Interviewer: The target is an EthD family reductase from bacteria, possibly one domain of it, and the binder is an antibody Fv. Residues are numbered straight along each chain as shown.
Target: MASLSVVYPRSPGATFDYDYYRTKHMPLVGQRWGDAGLTGGEALLGKFGPDGSQAPYFAIGIIHFDTSDSLRAALDGEHASEVIGDIRNFTDVQPIIQINERFVPEI
Starting design: VH: QVQLVESGAEVKKPGSSVKVSCKASGGTGKLIRYSWVRQAPGRGLEWMGRFKPETGATNYAQNFPGRVTITADKSTSTVYMELRSLTSDDTAVYYCARSRPWQGFDVWGQGTMVTVSS VL: AIRMTQSPSTLSASVGDRVTITCRASQTFFNDLAWYQQKPGKAPKLLIYDAKSLQSGVPSRFSGSGSGTEFTLTISSLQPDDFATYYCQQEDDSGLITFGQGTRLEIK
How does the starting design sit?

Designer: Everything here, poses and rankings alike, is computed; no assay stands behind it. In the model, the antibody covers a target loop around G13 and T15, the helix end at R88 to F90, and the stretch from T91 to P95. Heavy-chain L31 lies against the target's T15, N89, F90, T91 and D92. Heavy-chain K52 forms a salt bridge with the target's D92 and hydrogen bonds to T15 and the backbone of G13. Light-chain F29 and F30 cover nonpolar parts of the helix and strand, while light-chain D50 pairs with the target's R88.

Interviewer: The first mutant joins heavy-chain Q103E + light-chain D32S. What is there beforehand?

Designer: Q103, in CDR-H3, grazes the target's R88 and N89; D32, in CDR-L1, grazes R88. The mutant ranks higher and becomes the running best. E103 now forms a salt bridge with R88, a natural match of opposite charges, while S32 still only brushes it. Heavy-chain E54 also gains a hydrogen bond to the target's T15. The two edits come together, so neither can claim the gain.

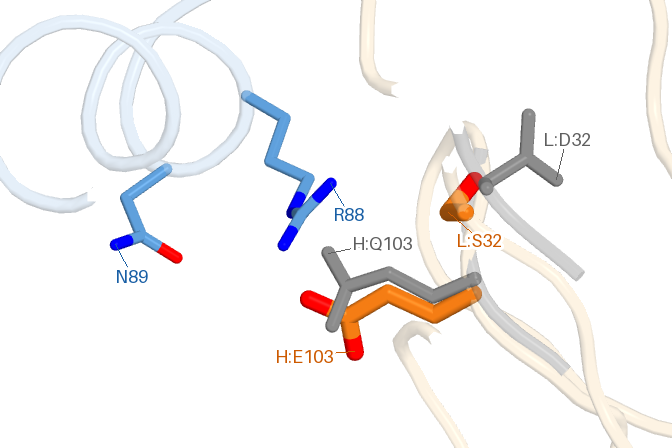
Heavy-chain Q103E and light-chain D32S near the target's R88 and N89, with old side chains in gray, new ones in orange and the target in blue. Dashes in these pictures mark polar contacts in a single prediction; the text counts only contacts that most of the models share.

Interviewer: Next come three edits in CDR-L3: light-chain D93K + S94D + G95Y.

Designer: Only D93 has a regular contact, lying against the target's Q94; S94 and G95 have none. This mutant also ranks higher and is the new running best. Y95 rests on Q94 and hydrogen-bonds to its backbone, and K93 reaches Q94 through its own backbone. D94 still touches nothing. Tyrosine probably helps by offering both an aromatic face and a polar group where glycine has no side chain, though the three edits aren't separated.

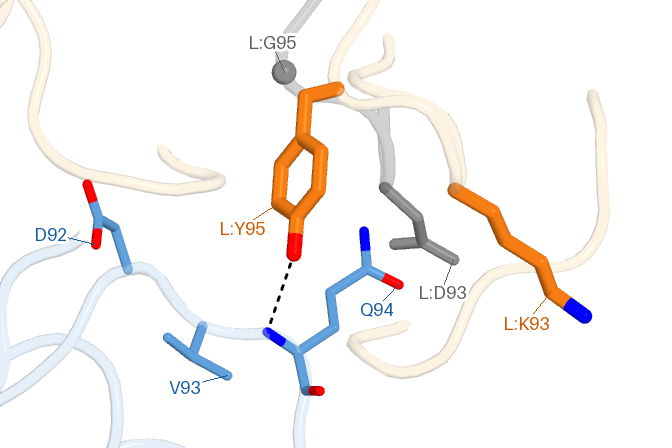
Light-chain D93K and G95Y beside the target's D92, V93 and Q94.

Interviewer: What about heavy-chain E54Y + light-chain Y95L?

Designer: E54, in CDR-H2, touches and hydrogen-bonds to the target's T15, and Y95 holds Q94 as just described. The pair ranks lower, leaving the running best in place. Y54 keeps its contact with T15 but not the hydrogen bond, and L95 merely grazes the target's D92. Both edits give up polar side-chain bonds, a plausible shared reason.

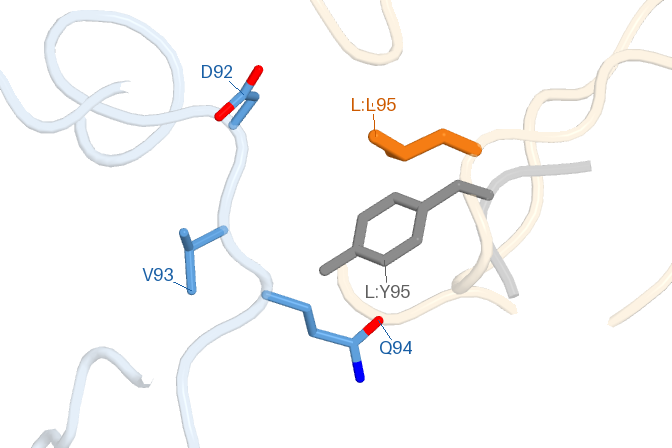
Light-chain Y95L beside the target's D92, V93 and Q94.

Interviewer: Then a single edit, heavy-chain E103K. It reverses the charge.

Designer: It does, at the residue that forms the salt bridge with the target's R88. The mutant ranks lower and isn't carried forward. K103 still lies against R88, but two positive charges now face each other, and like charges repel. With only one edit, the drop belongs to this position.

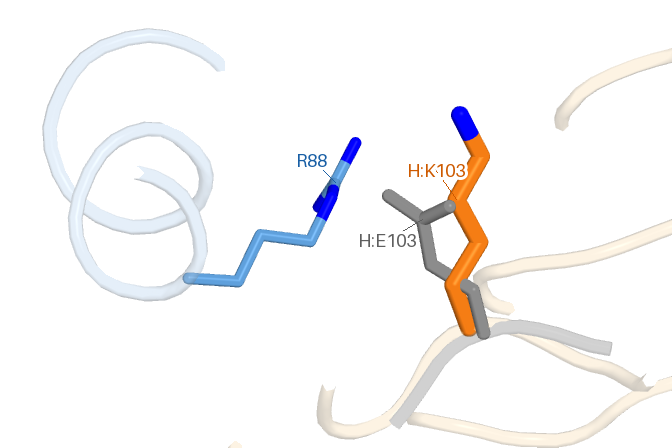
Heavy-chain E103K facing the target's R88.

Interviewer: Now three light-chain aromatics change at once: F29V + F30Y + Y95W.

Designer: F29 touches the target's I84, P95 and I97; F30 covers I84, I87 and P95; Y95 sits on Q94. The result ranks far lower, so the running best stands. V29 loses its contacts and Y30 only brushes Q94. W95 does find new ones, against the target's A14 and D92, with a hydrogen bond to the backbone of D92. Losing the nonpolar cover over the isoleucines likely costs more than the tryptophan returns, but the shares can't be divided.

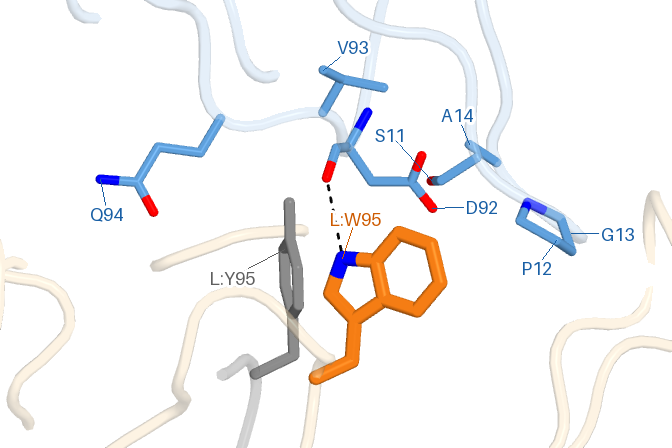
Light-chain Y95W among the target's S11, P12, G13, A14, D92, V93 and Q94.

Interviewer: Heavy-chain R100Y + W102F is next, both in CDR-H3.

Designer: R100 hydrogen-bonds to the target's N89, and W102 spans R88, D92, V93 and Q94. This mutant ranks far lower, and the running best is unchanged. Y100 has no lasting contact; F102 keeps D92, V93 and Q94 but loses R88. Phenylalanine is smaller than tryptophan, which may explain the lost reach, and a polar bond disappears as well.

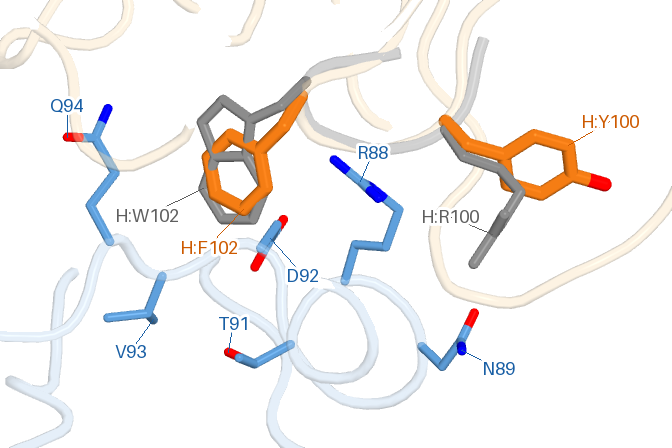
Heavy-chain R100Y and W102F near the target's R88, N89, T91, D92, V93 and Q94.

Interviewer: And heavy-chain T28S, at the edge of CDR-H1?

Designer: T28 has no regular contact with the target. The ranking is essentially level, and the running best is kept. S28 touches nothing either, which fits a small change between two similar side chains away from the target. The backbone bond from light-chain K93 to the target's Q94 vanishes here, apparently at little cost.

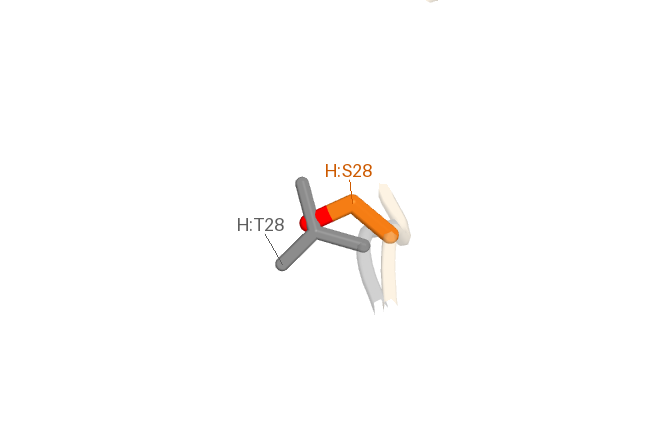
Heavy-chain T28S, with no target residue close enough to be drawn.

Interviewer: Light-chain Y95R would put a positive charge near the target's D92. Does that pay?

Designer: Y95 starts out on the target's Q94, bonded to its backbone. On its own, the edit ranks lower, and the running best remains. R95 does form a salt bridge with D92, plus a hydrogen bond to that residue's backbone, but gives up Q94. One new charge pair evidently doesn't make up for the loss of the tyrosine.

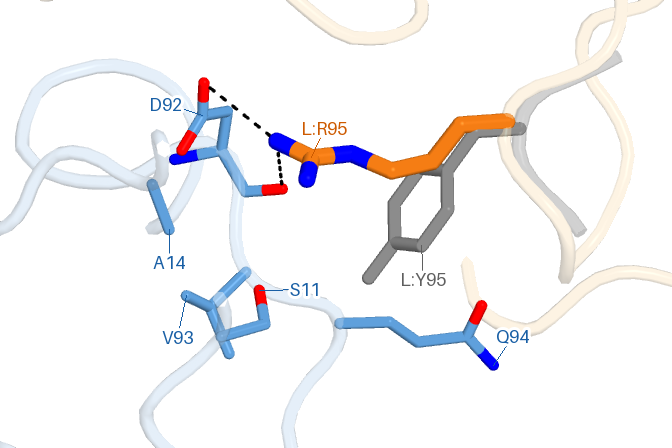
Light-chain Y95R near the target's S11, A14, D92, V93 and Q94.

Interviewer: Heavy-chain T55D + light-chain Y95T?

Designer: T55, in CDR-H2, lies against the target's G13 and hydrogen-bonds to its backbone; Y95 has its place on Q94. Together the edits rank far lower, so nothing carries forward. The model gives no trustworthy pose for this mutant, so its new contacts can't be read. One possible factor is that threonine at 95 is much smaller and lacks the aromatic ring.

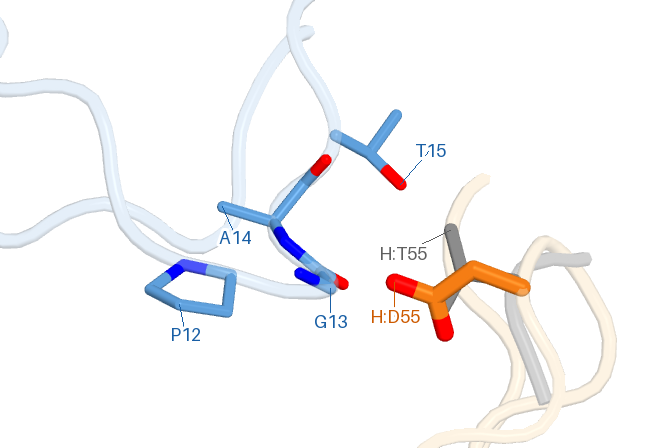
Heavy-chain T55D, laid onto the earlier design's pose, near the target's P12, G13, A14 and T15.

Interviewer: Light-chain D92E keeps the charge and adds length. How does it fare?

Designer: Light-chain D92 only skims the target's Q94. The mutant ranks lower, and the running best holds. E92 makes no regular contact, and its neighbors K93 and Y95 loosen from Q94. The extra length may disturb the loop, but the contacts alone don't settle it.

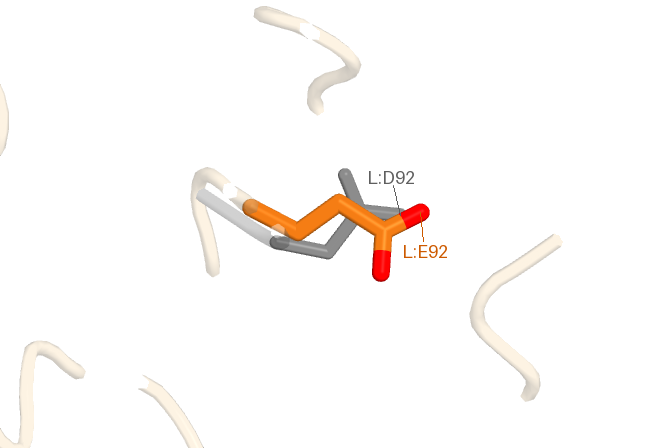
Light-chain D92E, with no target residue close enough to be drawn.

Interviewer: Heavy-chain L31I + light-chain F30Y looks mild on paper.

Designer: Both residues are well buried in contacts: L31 against the target's T15, N89, F90, T91 and D92, and F30 against I84, I87 and P95. Yet the mutant ranks far lower, and the running best stays. No reliable pose emerges. Isoleucine is as greasy as leucine but shaped differently, and tyrosine brings a polar group to a nonpolar patch; either could matter.

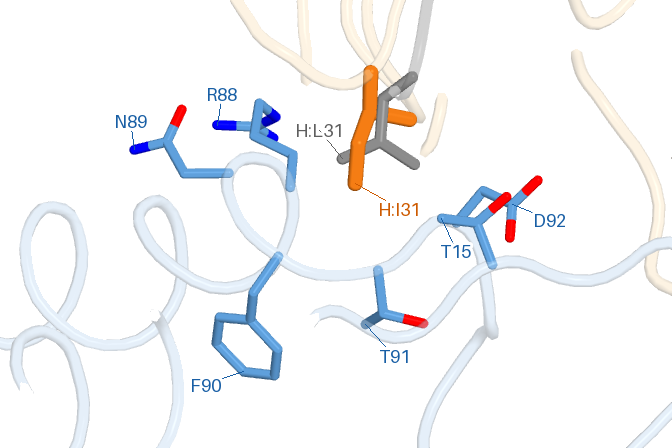
Heavy-chain L31I near the target's T15, R88, N89, F90, T91 and D92.

Interviewer: Heavy-chain L31R + E54N changes that same leucine again.

Designer: This time it goes along with E54, which touches and hydrogen-bonds to the target's T15. The mutant ranks far lower and is set aside. Again the pose can't be trusted. A charged arginine is a poor stand-in for a nonpolar leucine, though E54N may share the blame.

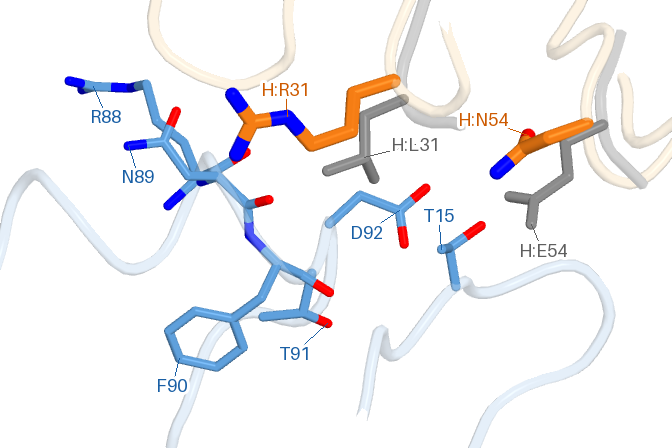
Heavy-chain L31R and E54N, laid onto the earlier design's pose, near the target's T15, R88, N89, F90, T91 and D92.

Interviewer: Heavy-chain K52Y + light-chain F29W?

Designer: K52 bonds to the target's G13, T15 and D92; F29 touches I84, P95 and I97. The pair ranks lower, with no change to the running best. Y52 keeps only G13, and W29 only P95, with a hydrogen bond to its backbone. Heavy-chain R33 picks up a salt bridge with the target's D92, but that doesn't rescue the ranking. Tyrosine can't replace lysine's positive charge, a likely part of the cost.

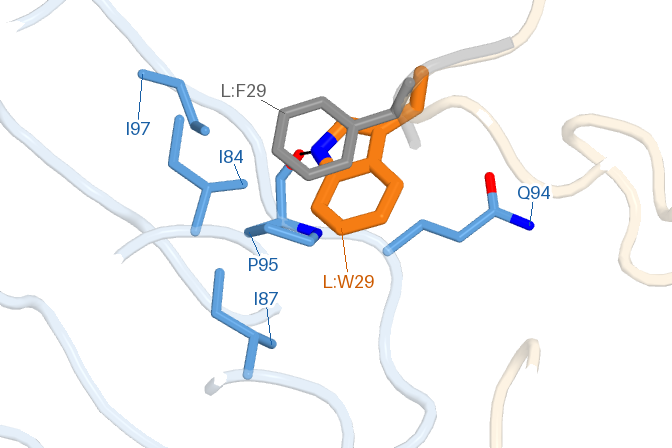
Light-chain F29W near the target's I84, I87, Q94, P95 and I97.

Interviewer: Then heavy-chain E54K + A57V + W102F.

Designer: E54 holds the target's T15, A57 lies against G13, and W102 spans R88 through Q94. The mutant ranks far lower, so the running best is untouched. K54 and V57 keep their neighbors, but the hydrogen bond to T15 goes, F102 again loses R88, and K52 drops its bonds to G13 and T15. A second lysine close to K52 may repel it, though three edits share the result.

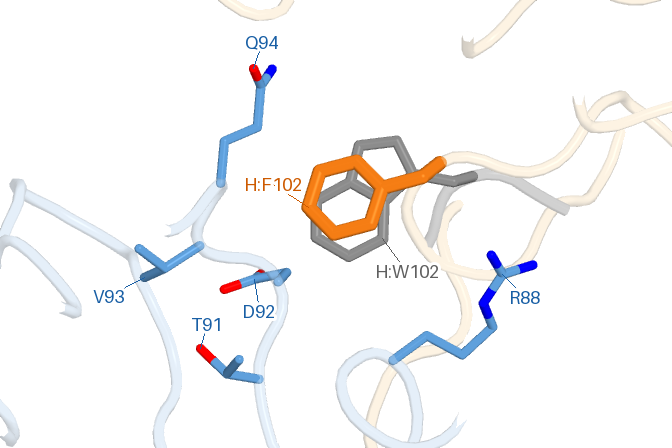
Heavy-chain W102F near the target's R88, T91, D92, V93 and Q94.

Interviewer: And heavy-chain R33S, in CDR-H1?

Designer: R33 has no regular contact with the target in the running best. The edit ranks higher and becomes the new running best. S33 touches nothing either; the gains lie elsewhere, with heavy-chain P101 reaching the target's R88 and W102 reaching I87. Light-chain Y95 shifts off Q94. Removing a bulky charge may let the loops settle, but the contacts don't prove it.

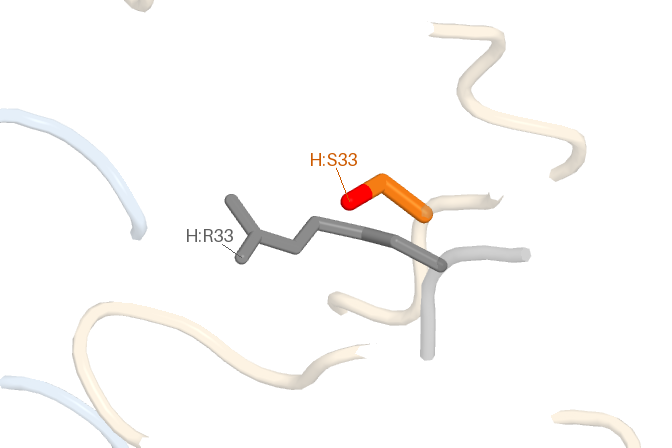
Heavy-chain R33S, with no target residue close enough to be drawn.

Interviewer: So where does the design end up?

Designer: The R33S mutant is the best overall, and it ranks far higher than the start. It carries heavy-chain R33S + Q103E and light-chain D32S + D93K + S94D + G95Y.
Final design: VH: QVQLVESGAEVKKPGSSVKVSCKASGGTGKLISYSWVRQAPGRGLEWMGRFKPETGATNYAQNFPGRVTITADKSTSTVYMELRSLTSDDTAVYYCARSRPWEGFDVWGQGTMVTVSS VL: AIRMTQSPSTLSASVGDRVTITCRASQTFFNSLAWYQQKPGKAPKLLIYDAKSLQSGVPSRFSGSGSGTEFTLTISSLQPDDFATYYCQQEDKDYLITFGQGTRLEIK

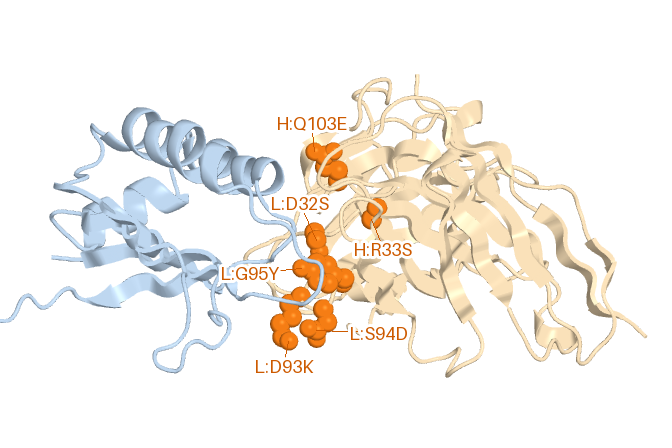
The whole final complex, with the target in pale blue, the binder in pale orange and the side chains that differ from the start as orange spheres.

Interviewer: What does this target want from a binder?

Designer: The predictions favor negative charge around the target's R88: heavy-chain E103 and light-chain D50 both pair with it, and a lysine at 103 ranks lower by itself. They favor keeping heavy-chain K52 for the target's D92, and E54 and T55 for the loop at T15 and G13. Nonpolar contact matters too. Heavy-chain L31 and W102, and light-chain F29 and F30, fill that role, and every mutant that alters them ranks lower, though always with other edits alongside. At light-chain 95, tyrosine outranks arginine in a clean comparison; leucine, tryptophan and threonine also rank lower, but in company. In the final model, Y95 bonds to the target's S11 and the backbone of D92.

What to avoid is positive charge facing R88, polar or reshaped side chains in the nonpolar patches, and trust in a single new salt bridge to pay for lost contacts. Residues that don't touch the target still deserve attention: T28S changes almost nothing, while R33S ranks higher.